Interviewer: An arginine on a loop stands out at this site on our target, a bacterial phosphodiesterase, or possibly one domain of it.

The target sequence is: MKLVIASDLHGAAPAVRSLAARIEAEAPDRVLLLGDLLYHGPRNDLPEGYAPREVASVLNGMAARITAVRGNCDAEVDQMMLDFPCLADYALV

The starting design, a 90-residue minibinder, is: GDRARLLIDVSAALADRVRVRVEGNRVVLELDLPPDEPIFKKAEIPLPAPPDAPADPPLLLVRRDPRNKDRAQLEFPKSRAPLTRRDLPQ

Co-folded model of the target and the binder:
Amino acid sequence: MKLVIASDLHGAAPAVRSLAARIEAEAPDRVLLLGDLLYHGPRNDLPEGYAPREVASVLNGMAARITAVRGNCDAEVDQMMLDFPCLADYALV
Amino acid sequence: GDRARLLIDVSAALADRVRVRVEGNRVVLELDLPPDEPIFKKAEIPLPAPPDAPADPPLLLVRRDPRNKDRAQLEFPKSRAPLTRRDLPQ
Repeated sequence: MKLVIASDLHGAAPAVRSLAARIEAEAPDRVLLLGDLLYHGPRNDLPEGYAPREVASVLNGMAARITAVRGNCDAEVDQMMLDFPCLADYALV
Repeated sequence: GDRARLLIDVSAALADRVRVRVEGNRVVLELDLPPDEPIFKKAEIPLPAPPDAPADPPLLLVRRDPRNKDRAQLEFPKSRAPLTRRDLPQ
């Protein structure tokens, strides 16, 4: 089983586009997201290219292959945007 | 025979941010997650040979470390990287 592991996209469209390109190149069996997908939190500056609706749209296009765990910045409003569970404290793959 | 291997492809800048420890019958990989950078990593995790009717595949438990959310833990059964008593780090 091949996994692509990513985290801390922080709602940045350039980051999710890079992830999507990496996923296409690697052709993984699963994508494992370690959280902080749509928001950056108070410890970080607003990322360049912040576009959380675009990030959610890209991730939702591959939702069936995603396993995600909650990071520092993921909340119920983020779950409303995503078609896969993103608030779990752990995942089993 | 030897055991299955976990192969993680990390950049040279992140190579010293990976730690391995053994907890009972599980191997734990810890990954430091820099808070201001997205992390893209590849892992190839060998499944046990797919039996005709597998009861349970090897579980990979994944979480952010509850004591330090800037770190992730990937835990898998020791059968992926078994250690002898002489080889256990102390």

Designer: Every structure here, and every verdict on whether a mutation helps or harms binding, is computed rather than measured.

Interviewer: Does R64N reduce the binder's hold on the target?

Designer: Yes, the predicted hold is reduced. Binder Arg64, in the fifth strand, trades a long, positive side chain for a short, neutral one. Neither version is placed reliably on the target, so contacts cannot explain the loss.

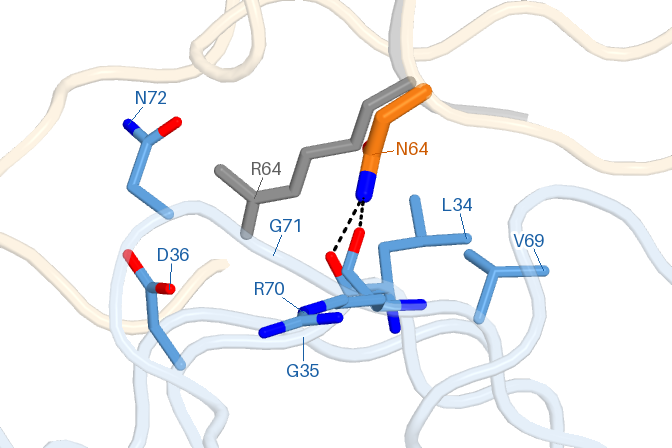
R64N is shown with the old side chain in gray, the new one in orange, and target residues including Leu34, Asp36 and Gly71 in blue. The close-ups each come from a single predicted structure, whose polar contacts are dashed; the text counts only contacts that most of the models share.

Interviewer: If D36G is made, does binding suffer?

Designer: No, it is predicted to hold steady. Removing this acidic side chain from a binder loop still leaves no convincing placement, and the starting design remains the current lead.

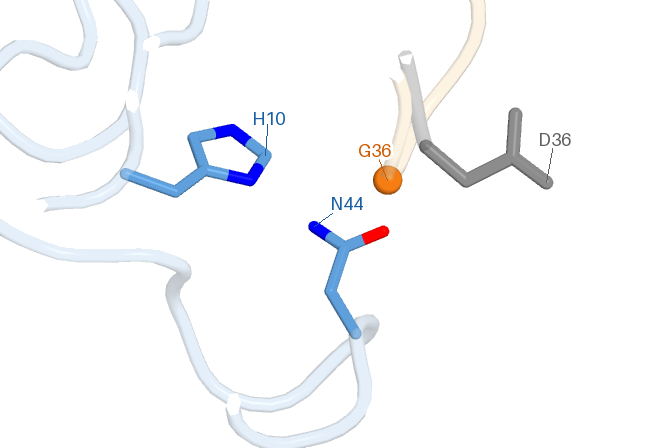
D36G is shown with target His10 and Asn44.

Interviewer: Briefly: I39F/A43L and binding?

Designer: The pair improves predicted binding and is carried forward. The previously unplaced binder now lays its fourth strand along a target strand. Binder Phe39 forms a backbone hydrogen bond with target Ser7 and rests against Ile5, Ala6 and Ser7. Binder Leu43 pairs its backbone with target Leu3 and contacts Ile5. Larger hydrophobic side chains plausibly support this pairing, though neither mutation can be credited alone.

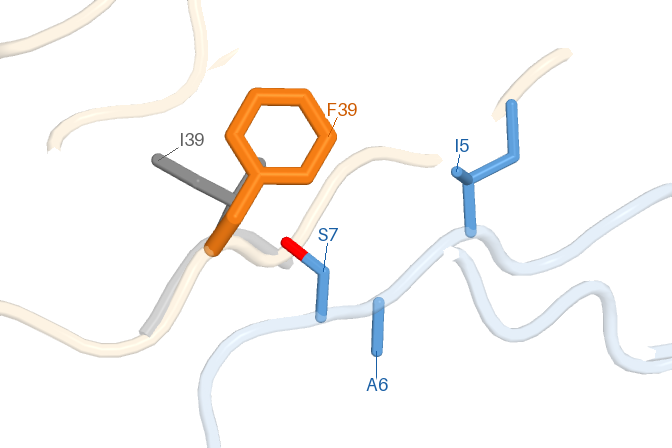
I39F is shown with target Ile5, Ala6 and Ser7.

Interviewer: After L47P, how well does it bind?

Designer: About as well as the current lead, by prediction. Binder Leu47, in a loop, only grazes target Met1, and proline makes no lasting contact, so there seems little to lose. Leucine stays.

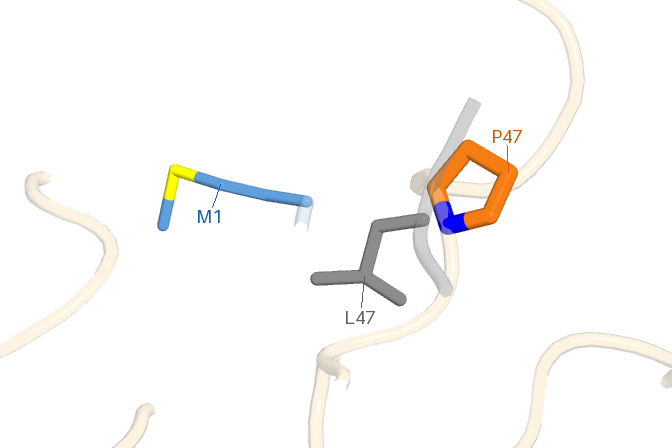
L47P is shown with target Met1.

Interviewer: Say what L47F does to the interaction.

Designer: Nothing notable; the modelled interaction holds. Phenylalanine brushes target Met1 as lightly as leucine does and is not adopted. Together with proline, it suggests a tolerant position.

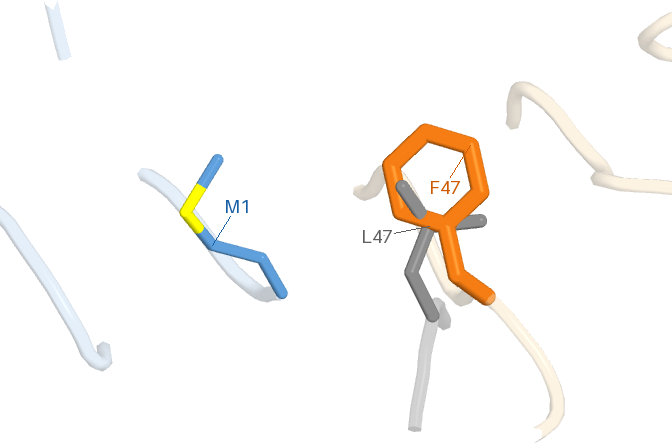
L47F is shown with target Met1.

Interviewer: Does L43M weaken the hold?

Designer: No, the predicted hold is unaffected. Methionine, also hydrophobic, preserves the backbone bond to target Leu3 and the contact with Ile5. Binder Pro35 also meets target Arg43, without evident benefit. The current lead keeps Leu43.

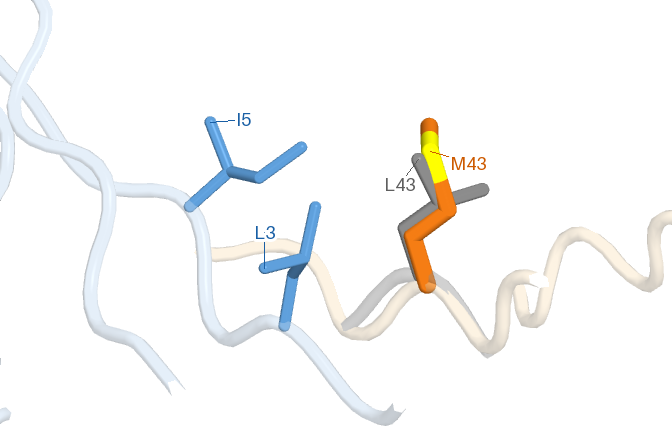
L43M is shown with target Leu3 and Ile5.

Interviewer: With L33Q/L59F, would binding suffer?

Designer: Yes, predicted binding suffers. In the current lead, loop residue Leu33 lies against target Leu34, while Leu59 in the fifth strand pairs its backbone with target Val93. With both mutations, the binder has no dependable placement. Polar glutamine may spoil a hydrophobic contact, or phenylalanine may be too bulky, but this trial cannot separate them. Both are dropped.

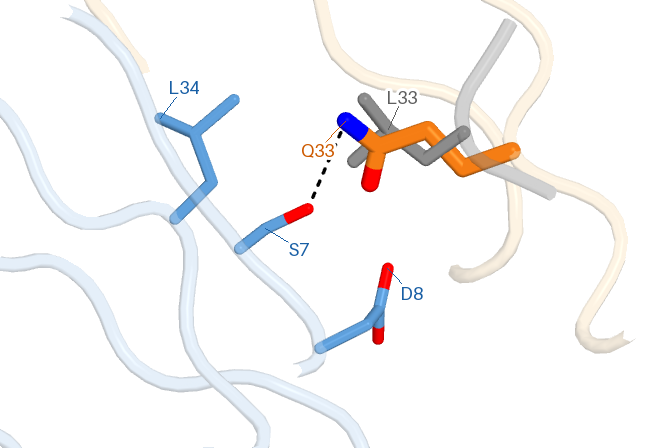
L33Q is shown with target Ser7, Asp8 and Leu34.

Interviewer: In short: D36H and binding?

Designer: No predicted effect. Binder Asp36 scarcely reaches target Asn44, whereas histidine forms a hydrogen bond with it. Such a bond may do little more than replace one with water. Aspartate stays.

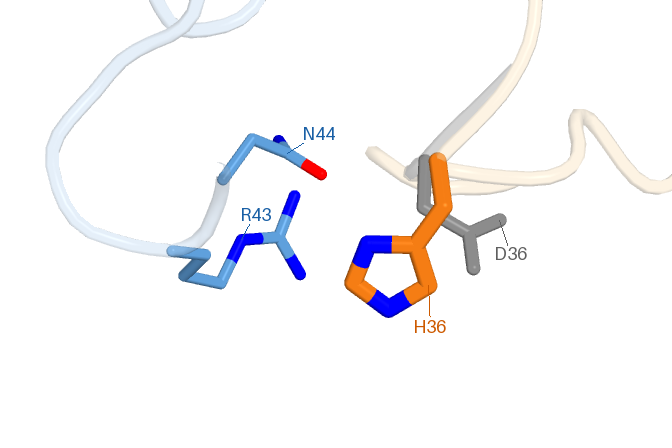
D36H is shown with target Arg43 and Asn44.

Interviewer: How well does it bind after K41M?

Designer: Probably better, the prediction says. The fourth strand keeps its backbone bond to target Ile5, and methionine adds packing against that residue. An uncharged, greasy side chain likely suits isoleucine better than lysine does. Binder Phe40 also gains contact with target Arg22. Met41 joins the current lead.

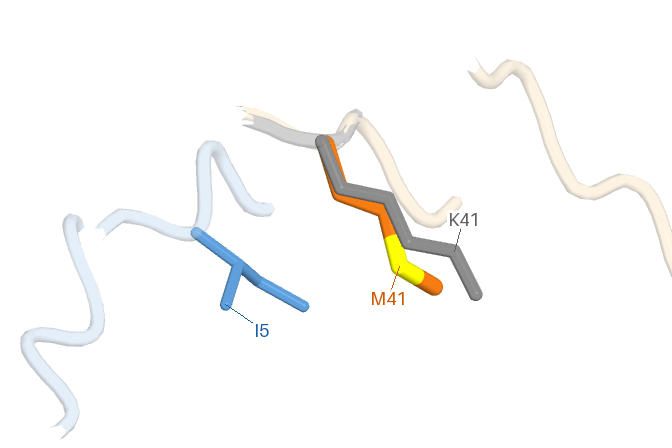
K41M is shown with target Ile5.

Interviewer: Say what D56A/L59E does to the interaction.

Designer: It tightens the predicted interaction, and both mutations are kept. Binder loop position 56 has no persistent target contact as aspartate or alanine, and Glu59 makes the same backbone bond to target Val93 as leucine. The contacts do not explain the gain or show which mutation supplies it.

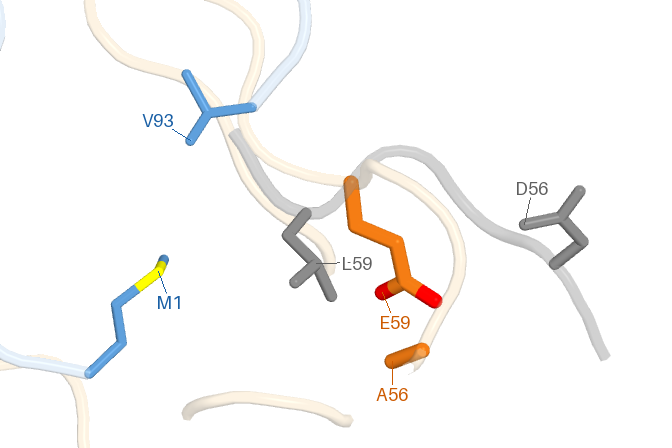
D56A/L59E is shown with target Met1 and Val93.

Interviewer: Does P34R/K69P reduce the hold?

Designer: Yes, the computed hold is reduced, so neither is kept. Both are in binder loops. Position 34 skims target Asp8 before and after, while Pro69 settles against target Asn72, where lysine only brushes Gly71 and Asn72. Removing one proline and adding another could alter either loop's shape, so the cause is unresolved.

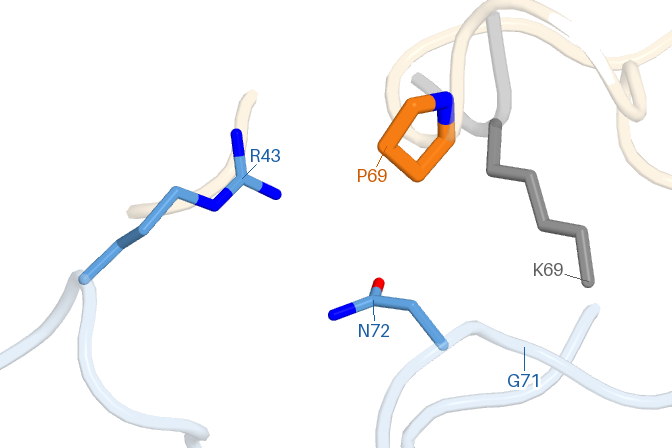
K69P is shown with target Arg43, Gly71 and Asn72.

Interviewer: If D70E is made, does binding suffer?

Designer: Yes, it is expected to. Binder Asp70, in a loop, forms a salt bridge with target Arg43, but glutamate finds no stable partner on the target. The charge is the same, so the extra length probably misplaces the acidic group. Asp70 stays.

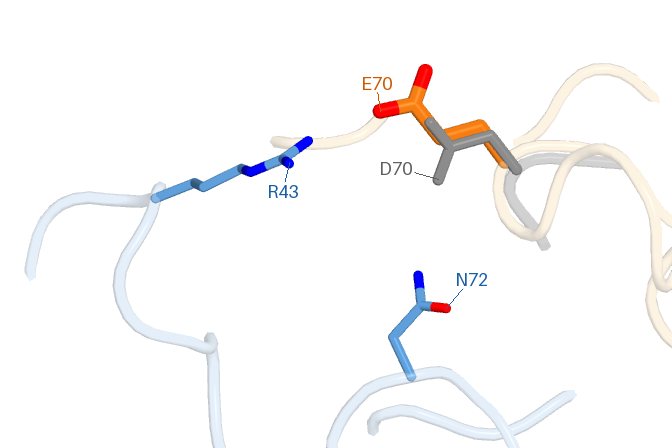
D70E is shown with target Arg43 and Asn72.

Interviewer: Briefly: F40E and binding?

Designer: It impairs predicted binding. From the fourth strand, binder Phe40 nestles among target Ala6, Leu9 and the helix residues Ser18, Leu19 and Arg22. Glutamate retains contact with Ala6 and Arg22 and forms a salt bridge with the latter, but loses the rest. That charge pair apparently cannot replace a ring filling a largely hydrophobic pocket. Phe40 stays.

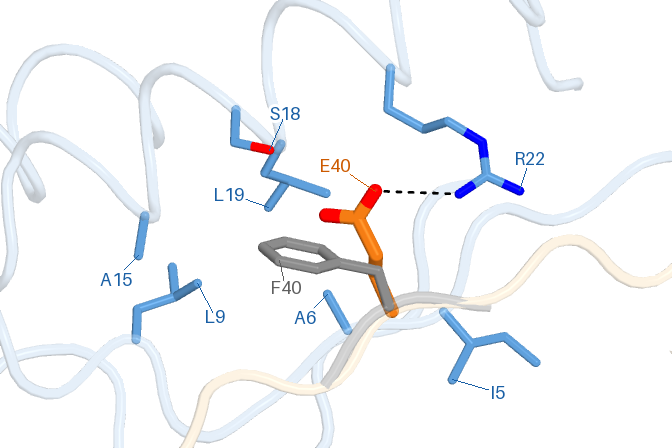
F40E is shown with target residues including Ala6, Leu9, Ser18, Leu19 and Arg22.

Interviewer: After K69Y, how well does it bind?

Designer: Less well than the current lead, by prediction. Tyrosine leans on target Asn72, replacing lysine's glancing contacts with Gly71 and Asn72. Closer packing does not account for the decline, and the mutation is dropped.

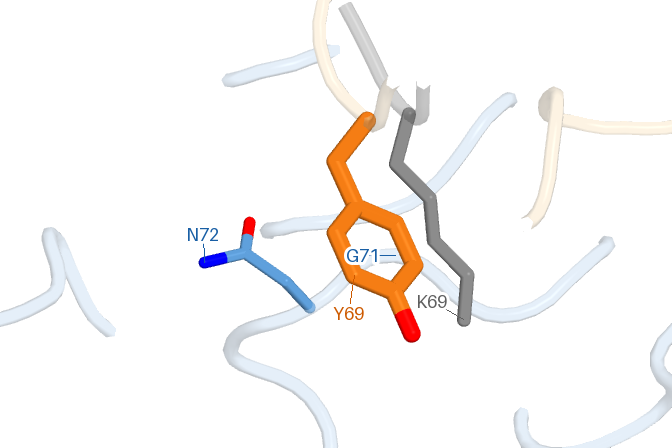
K69Y is shown with target Gly71 and Asn72.

Interviewer: Say what K69E does to the interaction.

Designer: It loosens the modelled interaction. Unlike lysine, glutamate forms a salt bridge with target Arg43 and both packs against and hydrogen-bonds to Asn72. These contacts look favorable and leave the loss unexplained. Every replacement tried here engages Asn72 more closely, perhaps at a cost to the binder loop's shape. Lys69 stays.

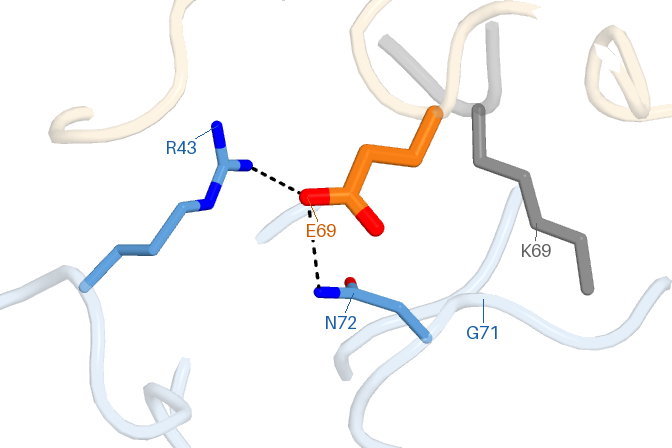
K69E is shown with target Arg43, Gly71 and Asn72.

Interviewer: Does K42V/D70N weaken the hold?

Designer: Yes, the predicted hold weakens. In the fourth strand, valine still touches target Lys2 and Glu26 but lacks the salt bridge that binder Lys42 makes with Glu26. Neutral Asn70 loses the bridge to target Arg43 and only grazes Asn72. Binder Lys69 gains packing against that same Asn72, while binder Phe40 loses target Arg22 and binder Glu59 loses its backbone bond to target Val93. The missing charge pairs are a plausible cause, though neither mutation is isolated. Both are dropped.

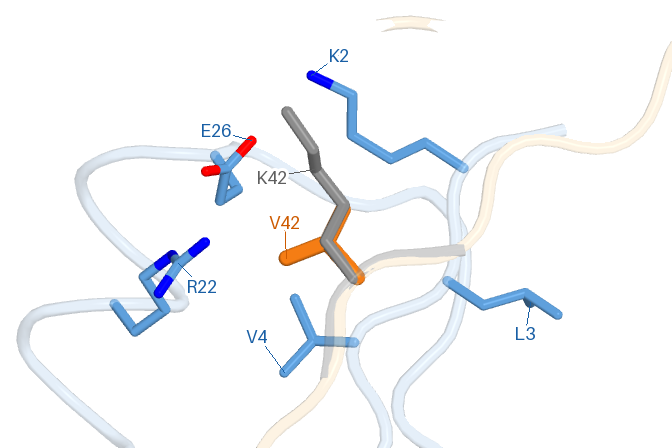
K42V is shown with target residues including Lys2, Arg22 and Glu26.

Interviewer: Which design is best overall?

Designer: The one carrying I39F/K41M/A43L/D56A/L59E. Its predicted binding is far better than the starting design's, with moderate confidence in the modelled interface.

Its sequence is: GDRARLLIDVSAALADRVRVRVEGNRVVLELDLPPDEPFFMKLEIPLPAPPDAPAAPPELLVRRDPRNKDRAQLEFPKSRAPLTRRDLPQ

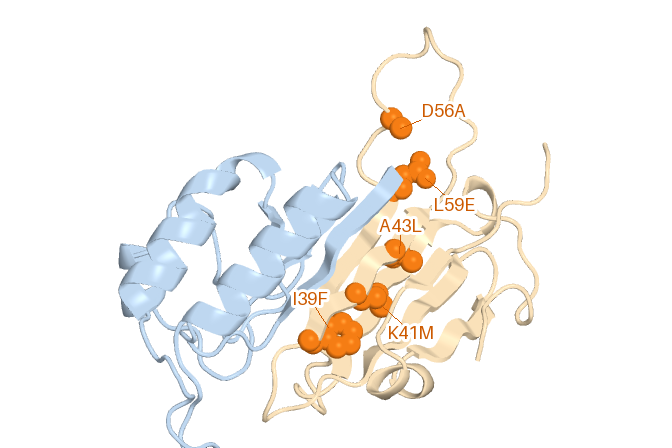
The final complex shows the target in pale blue and the binder in pale orange, with side chains that differ from the start as orange spheres.

Interviewer: What does this target want from a binder?

Designer: The predictions favor backbone pairing along both ends of the target chain. Binder Phe39, Met41, Leu43 and Ile45 pair with target Ser7, Ile5, Leu3 and Met1, respectively. Binder Glu59 and Leu60 pair with target Val93, and binder Val62 with target Ala91. Hydrophobic side chains are favored around target Ile5, with methionine at binder position 41 and leucine or methionine at 43. So is a large nonpolar group at 40, reaching toward target Leu9 and Leu19.

They also favor well-placed charges: binder Lys42 opposite target Glu26, and the short Asp70 opposite target Arg43. In the final model, binder Arg64 bridges to target Asp8 and Asp36, which may be why asparagine fares worse there. Binder positions 36 and 47 tolerate the changes tried.

The predictions argue against an acid at binder position 40, a longer acid at 70, and tyrosine or glutamate in place of Lys69, even when the replacement offers a new contact.